# Fitting a minibinder to the KARI Rossmann domain

How does a helical binder grip a surface where a loop of lysine, glycine and proline lies beside a helix bearing both greasy and charged side chains? That is the problem posed by this site on the N-terminal Rossmann domain of ketol-acid reductoisomerase (KARI) from *Metallosphaera sedula*.

Target sequence: AKIYTDKDTTLDPMKGKKIAVLGYGSQGRAWALNLRDSGLQVTVGLEREGKSWEQAKADGFTPKKTEDAVKDADVVIFLVPDMAQRLVYRERVQPYLREGMDLVFAHGFNIHYRLIEPPSNVDVYMVAPKGPGPIVRDFYVKGGGVPVLVAVHQNHSGKALEKALAIAKALGGTRAGAIET

Starting binder, 75 residues: DDEEEEEYLELYRLLMEAGTPAAIILAIIIYDFMEQGHAPRYRRRVIRQAERMLRETDNPVLRAVLRRVLRLARR

Every structure and every effect on binding here is a computer model's judgment, not a measurement.

At the start, the binder's first helix sets Leu9 against target Pro132, Tyr12 along target Lys130, Gly131, Pro132 and Ile135, Arg13 against target Ile135 and Asp138, and Met16 against target Phe139 and Pro147. From its second helix, Ile28, Tyr31 and Asp32 gather around target Lys130.

All swaps are in the binder. Each design is built from, and compared with, the best one so far, called the reference.

## 1. Positions 13 and 31

Swapping arginine 13 to methionine and tyrosine 31 to glutamine is predicted to impair binding severely. In the reference, Arg13 forms a salt bridge with target Asp138, and Tyr31 lies against the target loop from Lys130 to Pro132. Without that charge and that ring, the binder cannot be placed reliably, though either loss could be responsible.

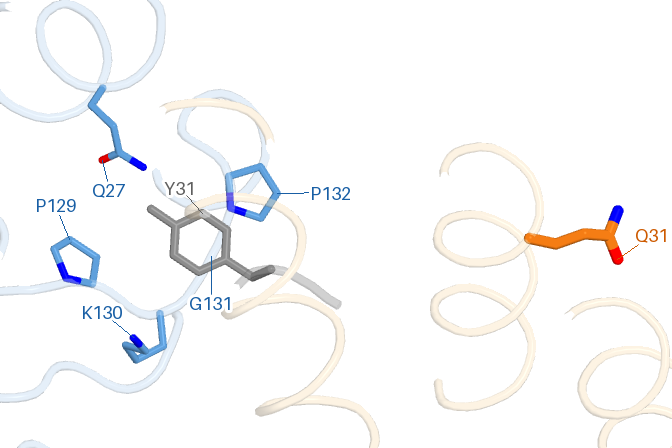
Tyrosine 31 (gray) to glutamine (orange), overlaid on the earlier pose, with target residues including Lys130, Gly131 and Pro132 in blue. Throughout, dashed lines are the polar contacts of just the one model drawn; only those that persist from model to model count as bonds in the text.

## 2. Positions 31 and 49

With tyrosine 31 to phenylalanine and glutamine 49 to glutamate, predicted binding is improved, and both swaps enter the reference. Phe31 covers target Lys130, Gly131 and Pro132 as tyrosine does, so the hydroxyl appears dispensable. Position 49, on the third helix, has no persistent target contact in either form. The gain cannot be assigned to one swap.

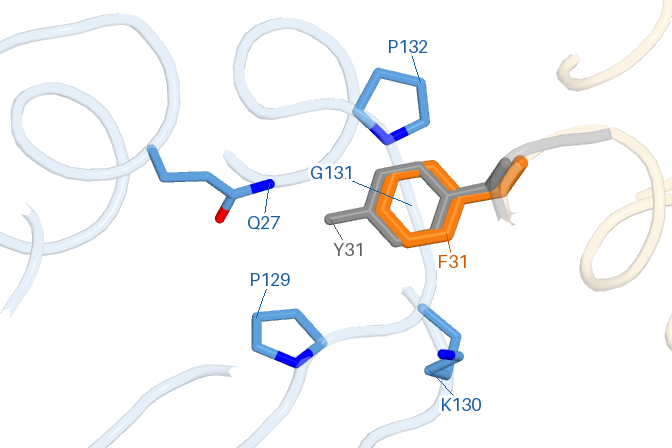
Tyrosine 31 to phenylalanine, beside target Lys130, Gly131 and Pro132.

## 3. Position 28

The swap of isoleucine 28 to glutamine underperforms in silico. Ile28 touches both Lys130 and Pro147 of the target, whereas Gln28 keeps only the lysine. A polar amide is probably a poorer partner for the proline's hydrocarbon ring than a branched, nonpolar side chain.

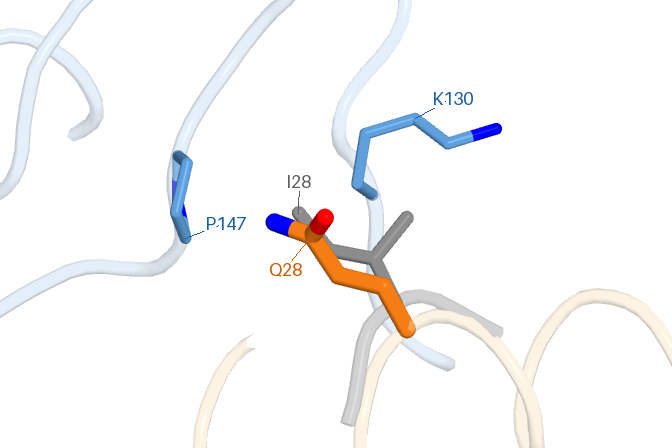
Isoleucine 28 to glutamine, with target Lys130 and Pro147.

## 4. Position 12

Changing tyrosine 12 to histidine gives a design that is inferior by the score. His12 preserves tyrosine's hydrogen bond to the backbone of target Lys130 and its contact with Pro132, but lets go of Gly131 and Ile135. The smaller ring seems to cover too little surface. New contacts, from binder Met16 to target Val146 and binder Ile24 to target Pro147, do not compensate.

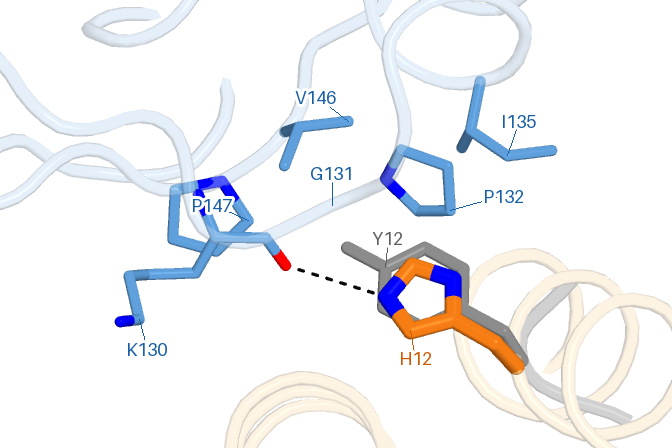
Tyrosine 12 to histidine, near target Lys130, Gly131, Pro132 and Ile135.

## 5. Positions 12 and 35

A design combining tyrosine 12 to arginine with glutamate 35 to alanine is far less likely to bind, by the model. No dependable bound arrangement emerges. Glu35 only grazes target His107, while Tyr12 lies along the target loop, so suspicion falls on position 12, although this pairing cannot prove it.

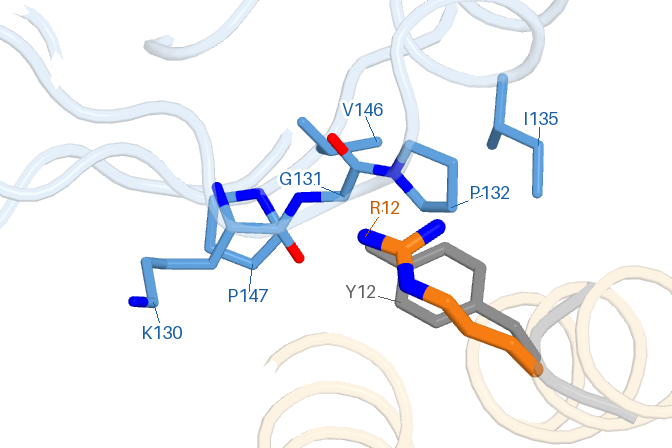
Tyrosine 12 to arginine, superimposed on the earlier pose beside target Lys130, Pro132 and Ile135.

## 6. Position 12

Predicted binding is reduced by the swap of tyrosine 12 to glutamine. Gln12 retains only target Pro132 and, despite its amide, misses the backbone hydrogen bond to Lys130. Binder Met16 also trades target Pro147 for Val146. A flexible polar chain apparently cannot reproduce the reach and broad face of tyrosine.

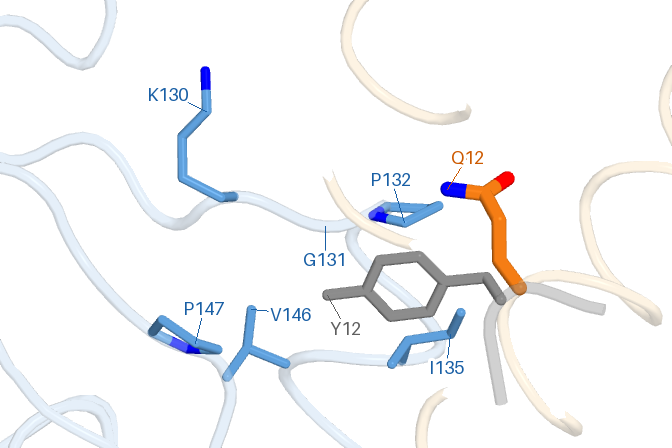
Tyrosine 12 to glutamine, with target Lys130, Pro132, Val146 and Pro147.

## 7. Position 12

On its own, tyrosine 12 to arginine underperforms badly in silico. The model again finds no convincing placement, so this swap is damaging even with binder Glu35 intact. Plausibly, a charged group is ill suited to a spot lined by target Gly131, Pro132 and Ile135, which offer no countercharge.

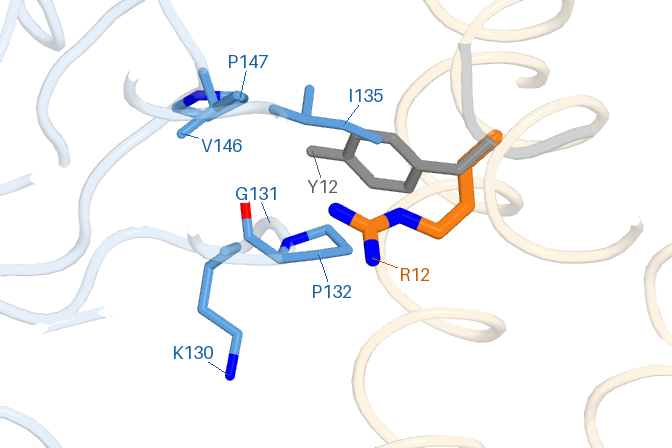
Tyrosine 12 to arginine, laid over the earlier pose near target Gly131, Pro132 and Ile135.

## 8. Position 31

The swap of phenylalanine 31 to leucine is predicted to impair binding greatly. Phe31 rests on target Lys130, Gly131 and Pro132, but with leucine the binder's position becomes uncertain. Glycine leaves the backbone exposed, and a flat ring may lie against it better than a shorter, forked side chain can.

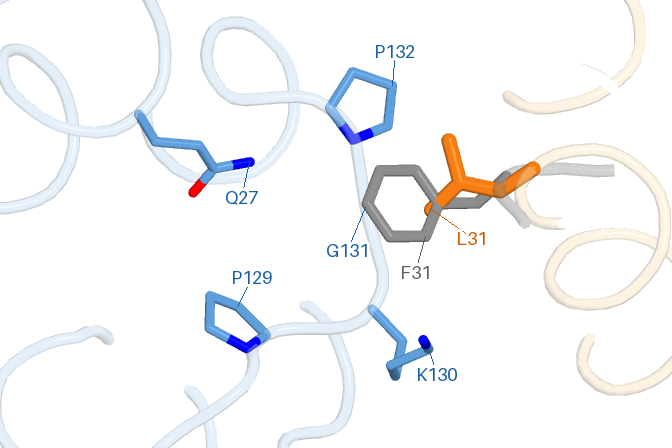
Phenylalanine 31 to leucine, overlaid on the earlier pose by target Lys130, Gly131 and Pro132.

## 9. Position 31

Taking phenylalanine 31 to methionine yields a design that is far inferior by the score. The modelled complex is too uncertain for its contacts to be read. Methionine is nonpolar and fairly long, which suggests that greasiness alone does not replace the ring on the target loop.

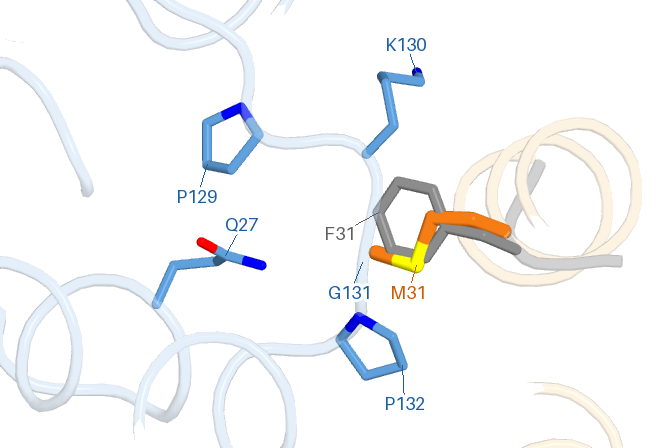
Phenylalanine 31 to methionine, set on the earlier pose against target Lys130, Gly131 and Pro132.

## 10. Position 30

The swap of isoleucine 30 to valine outperforms the reference in silico and is carried forward. Neither side chain makes lasting contact with the target, so the contacts do not explain the result. Removing one carbon might alter how the second helix settles within the binder, but that is conjecture.

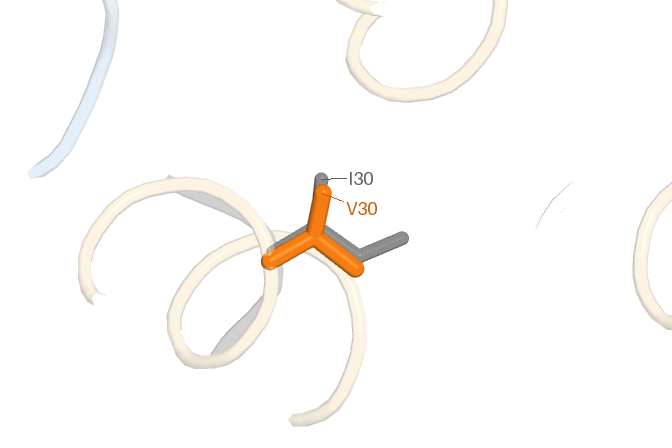
Isoleucine 30 to valine, with no target residue near enough to draw.

## 11. Position 16

With methionine 16 to serine, predicted binding is sharply reduced. Ser16 still meets target Pro147 but loses Phe139, and the binder moves. Its Leu9 and Tyr12 leave target Pro132, and Tyr12 also leaves Gly131. Binder Pro21 and Ile24 now touch target Ile3, with Ile24 reaching Pro147 too. Methionine's long nonpolar chain appears to hold the wider interface in register.

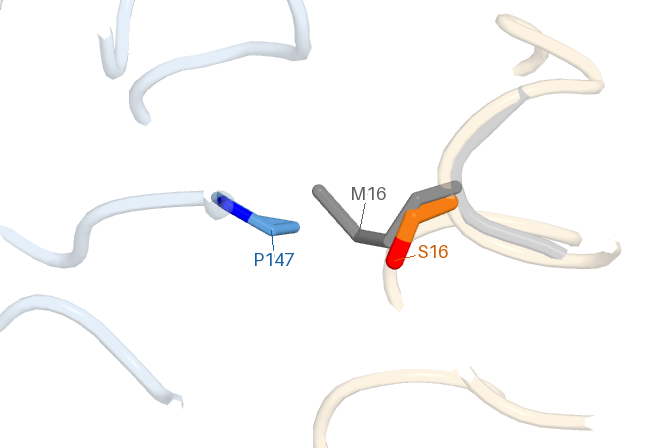
Methionine 16 to serine beside target Pro147, with the old binder overlaid on the new pose.

## 12. Positions 12 and 32

Together, tyrosine 12 to aspartate and aspartate 32 to glutamine make the design much less likely to bind, by the model. No trustworthy complex results. The swaps remove both the Tyr12 ring, which in this reference also reaches target Val146, and the Asp32 salt bridge to target Lys130. Their separate costs are not resolved here.

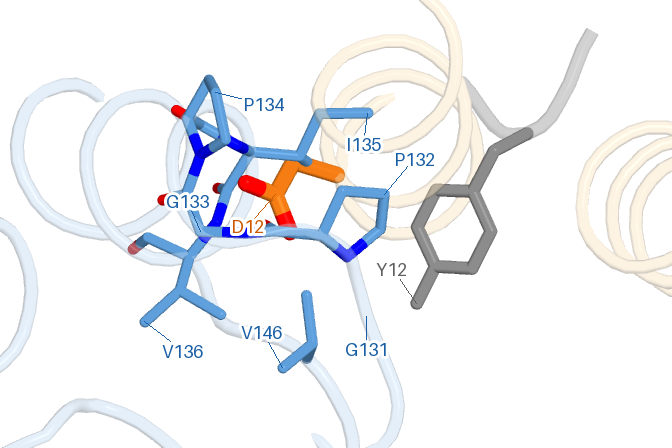
Tyrosine 12 to aspartate, placed on the earlier pose near target Gly131, Pro132, Ile135 and Val146.

## 13. Position 9

Swapping leucine 9 to isoleucine is predicted to improve binding, and this design becomes the reference. Both isomers touch target Pro132 and Ile135, so the partners alone do not account for the gain. Isoleucine branches closer to the backbone and may fit this nonpolar patch more snugly.

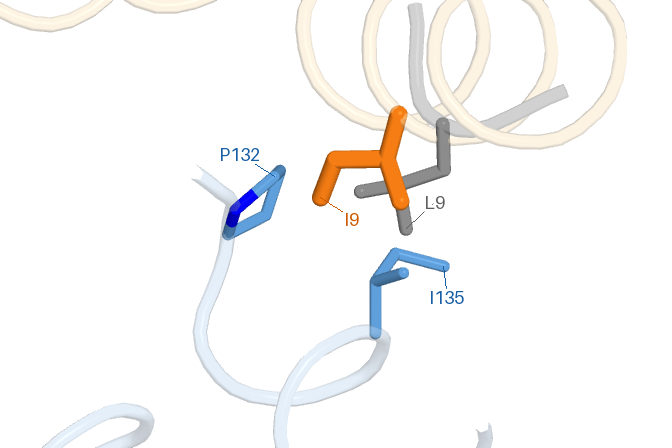
Leucine 9 to isoleucine, against target Pro132 and Ile135.

## 14. Position 12

The swap of tyrosine 12 to lysine is far inferior by the score. With the ring and its hydrogen bond to the backbone of target Lys130 gone, the binder has no well-defined seat. As with arginine, the likely difficulty is a flexible, charged chain on a largely nonpolar patch.

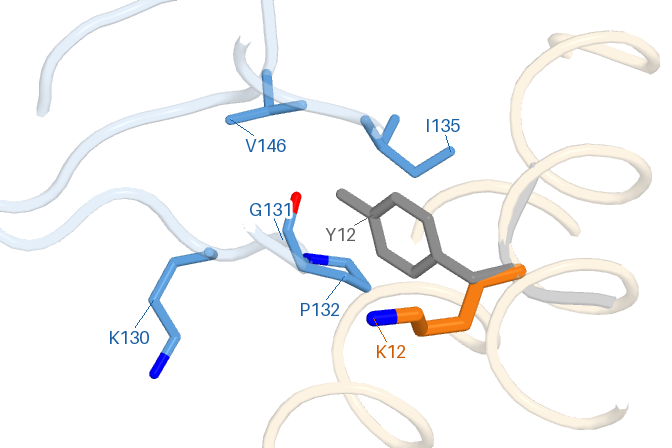
Tyrosine 12 to lysine, superimposed on the earlier pose with target Lys130, Pro132 and Ile135.

## 15. Positions 17 and 31

Pairing glutamate 17 to leucine with phenylalanine 31 to aspartate underperforms in silico. Position 17 only brushes target Phe139 either way. Asp31 stays against target Lys130 and Gly131 and hydrogen-bonds to the Gly131 backbone, but gives up Pro132, which binder Met34 now touches. That polar bond may explain why the setback is milder than with leucine or methionine at 31, though Leu17 could contribute.

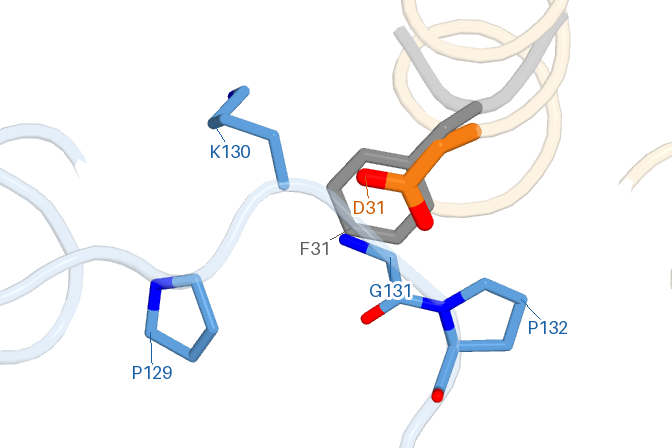
Phenylalanine 31 to aspartate, with target Pro129, Lys130, Gly131 and Pro132.

## 16. Position 32

After the swap of aspartate 32 to asparagine, predicted binding is essentially unchanged, and the reference keeps Asp32. The salt bridge to target Lys130 becomes a hydrogen bond. A neutral polar partner seems to serve this lysine about as well as a charged one.

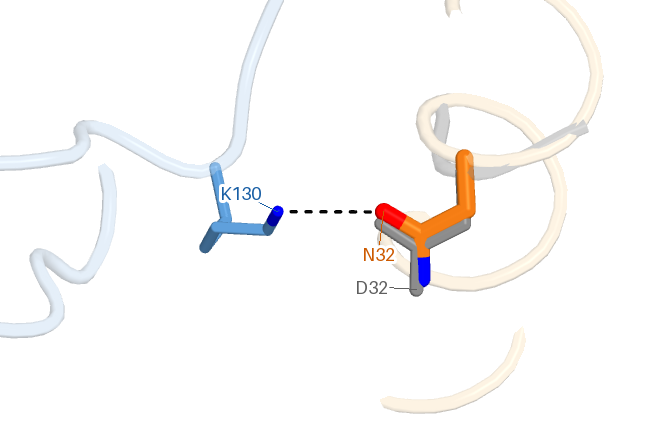
Aspartate 32 to asparagine, next to target Lys130.

## 17. Position 13

Changing arginine 13 to isoleucine is predicted to impair binding. Arg13 lies on target Ile135 and Phe139 and pairs with Asp138, albeit near the positive Lys142. Ile13 keeps only Ile135, and binder Ile9 loses target Pro132. Arginine's reach and salt bridge apparently outweigh any repulsion from the lysine.

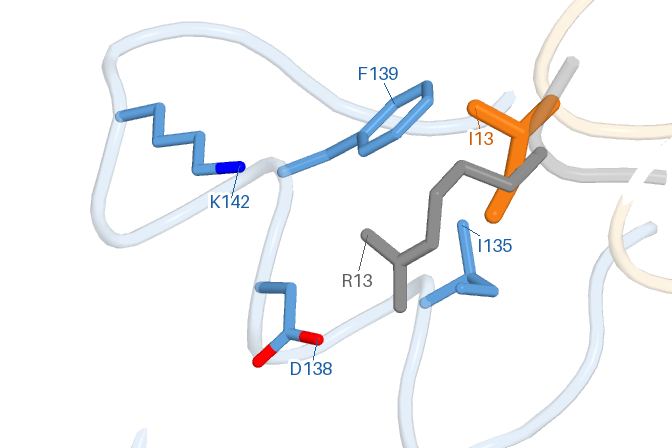
Arginine 13 to isoleucine, with target Ile135, Asp138, Phe139 and Lys142.

## What this target wants from a binder

The best overall is design 13, which is far superior to the start by the score and has a confidently predicted interface. It carries leucine 9 to isoleucine, isoleucine 30 to valine, tyrosine 31 to phenylalanine and glutamine 49 to glutamate.

Final sequence: DDEEEEEYIELYRLLMEAGTPAAIILAIIVFDFMEQGHAPRYRRRVIREAERMLRETDNPVLRAVLRRVLRLARR

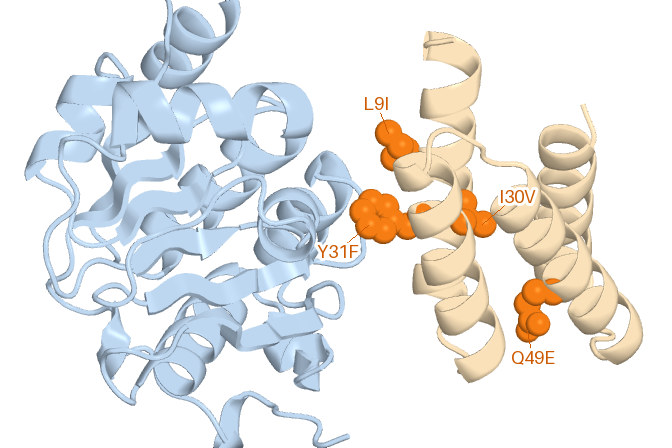
The final complex, with the target in pale blue, the binder in pale orange and side chains that differ from the start as orange spheres.

The predictions favor aromatic rings on the target loop from Lys130 to Pro132: tyrosine at binder position 12, combining broad packing with a backbone hydrogen bond, and phenylalanine at 31. Around these they favor nonpolar support, with Ile9 on target Pro132 and Ile135, Met16 spanning target Phe139 and Pro147, and Ile28 on target Lys130 and Pro147.

For the target's charges, they favor arginine at 13 opposite Asp138, and accept either aspartate or asparagine at 32 opposite Lys130. Away from the interface, binder Val30 is preferred to isoleucine, while the contribution of Glu49 is unknown.

By the same predictions, the swaps to avoid are smaller polar or, especially, charged residues at 12, non-aromatic replacements at 31 even when they are hydrophobic, a short polar residue at 16, an amide at 28, and the loss of arginine at 13.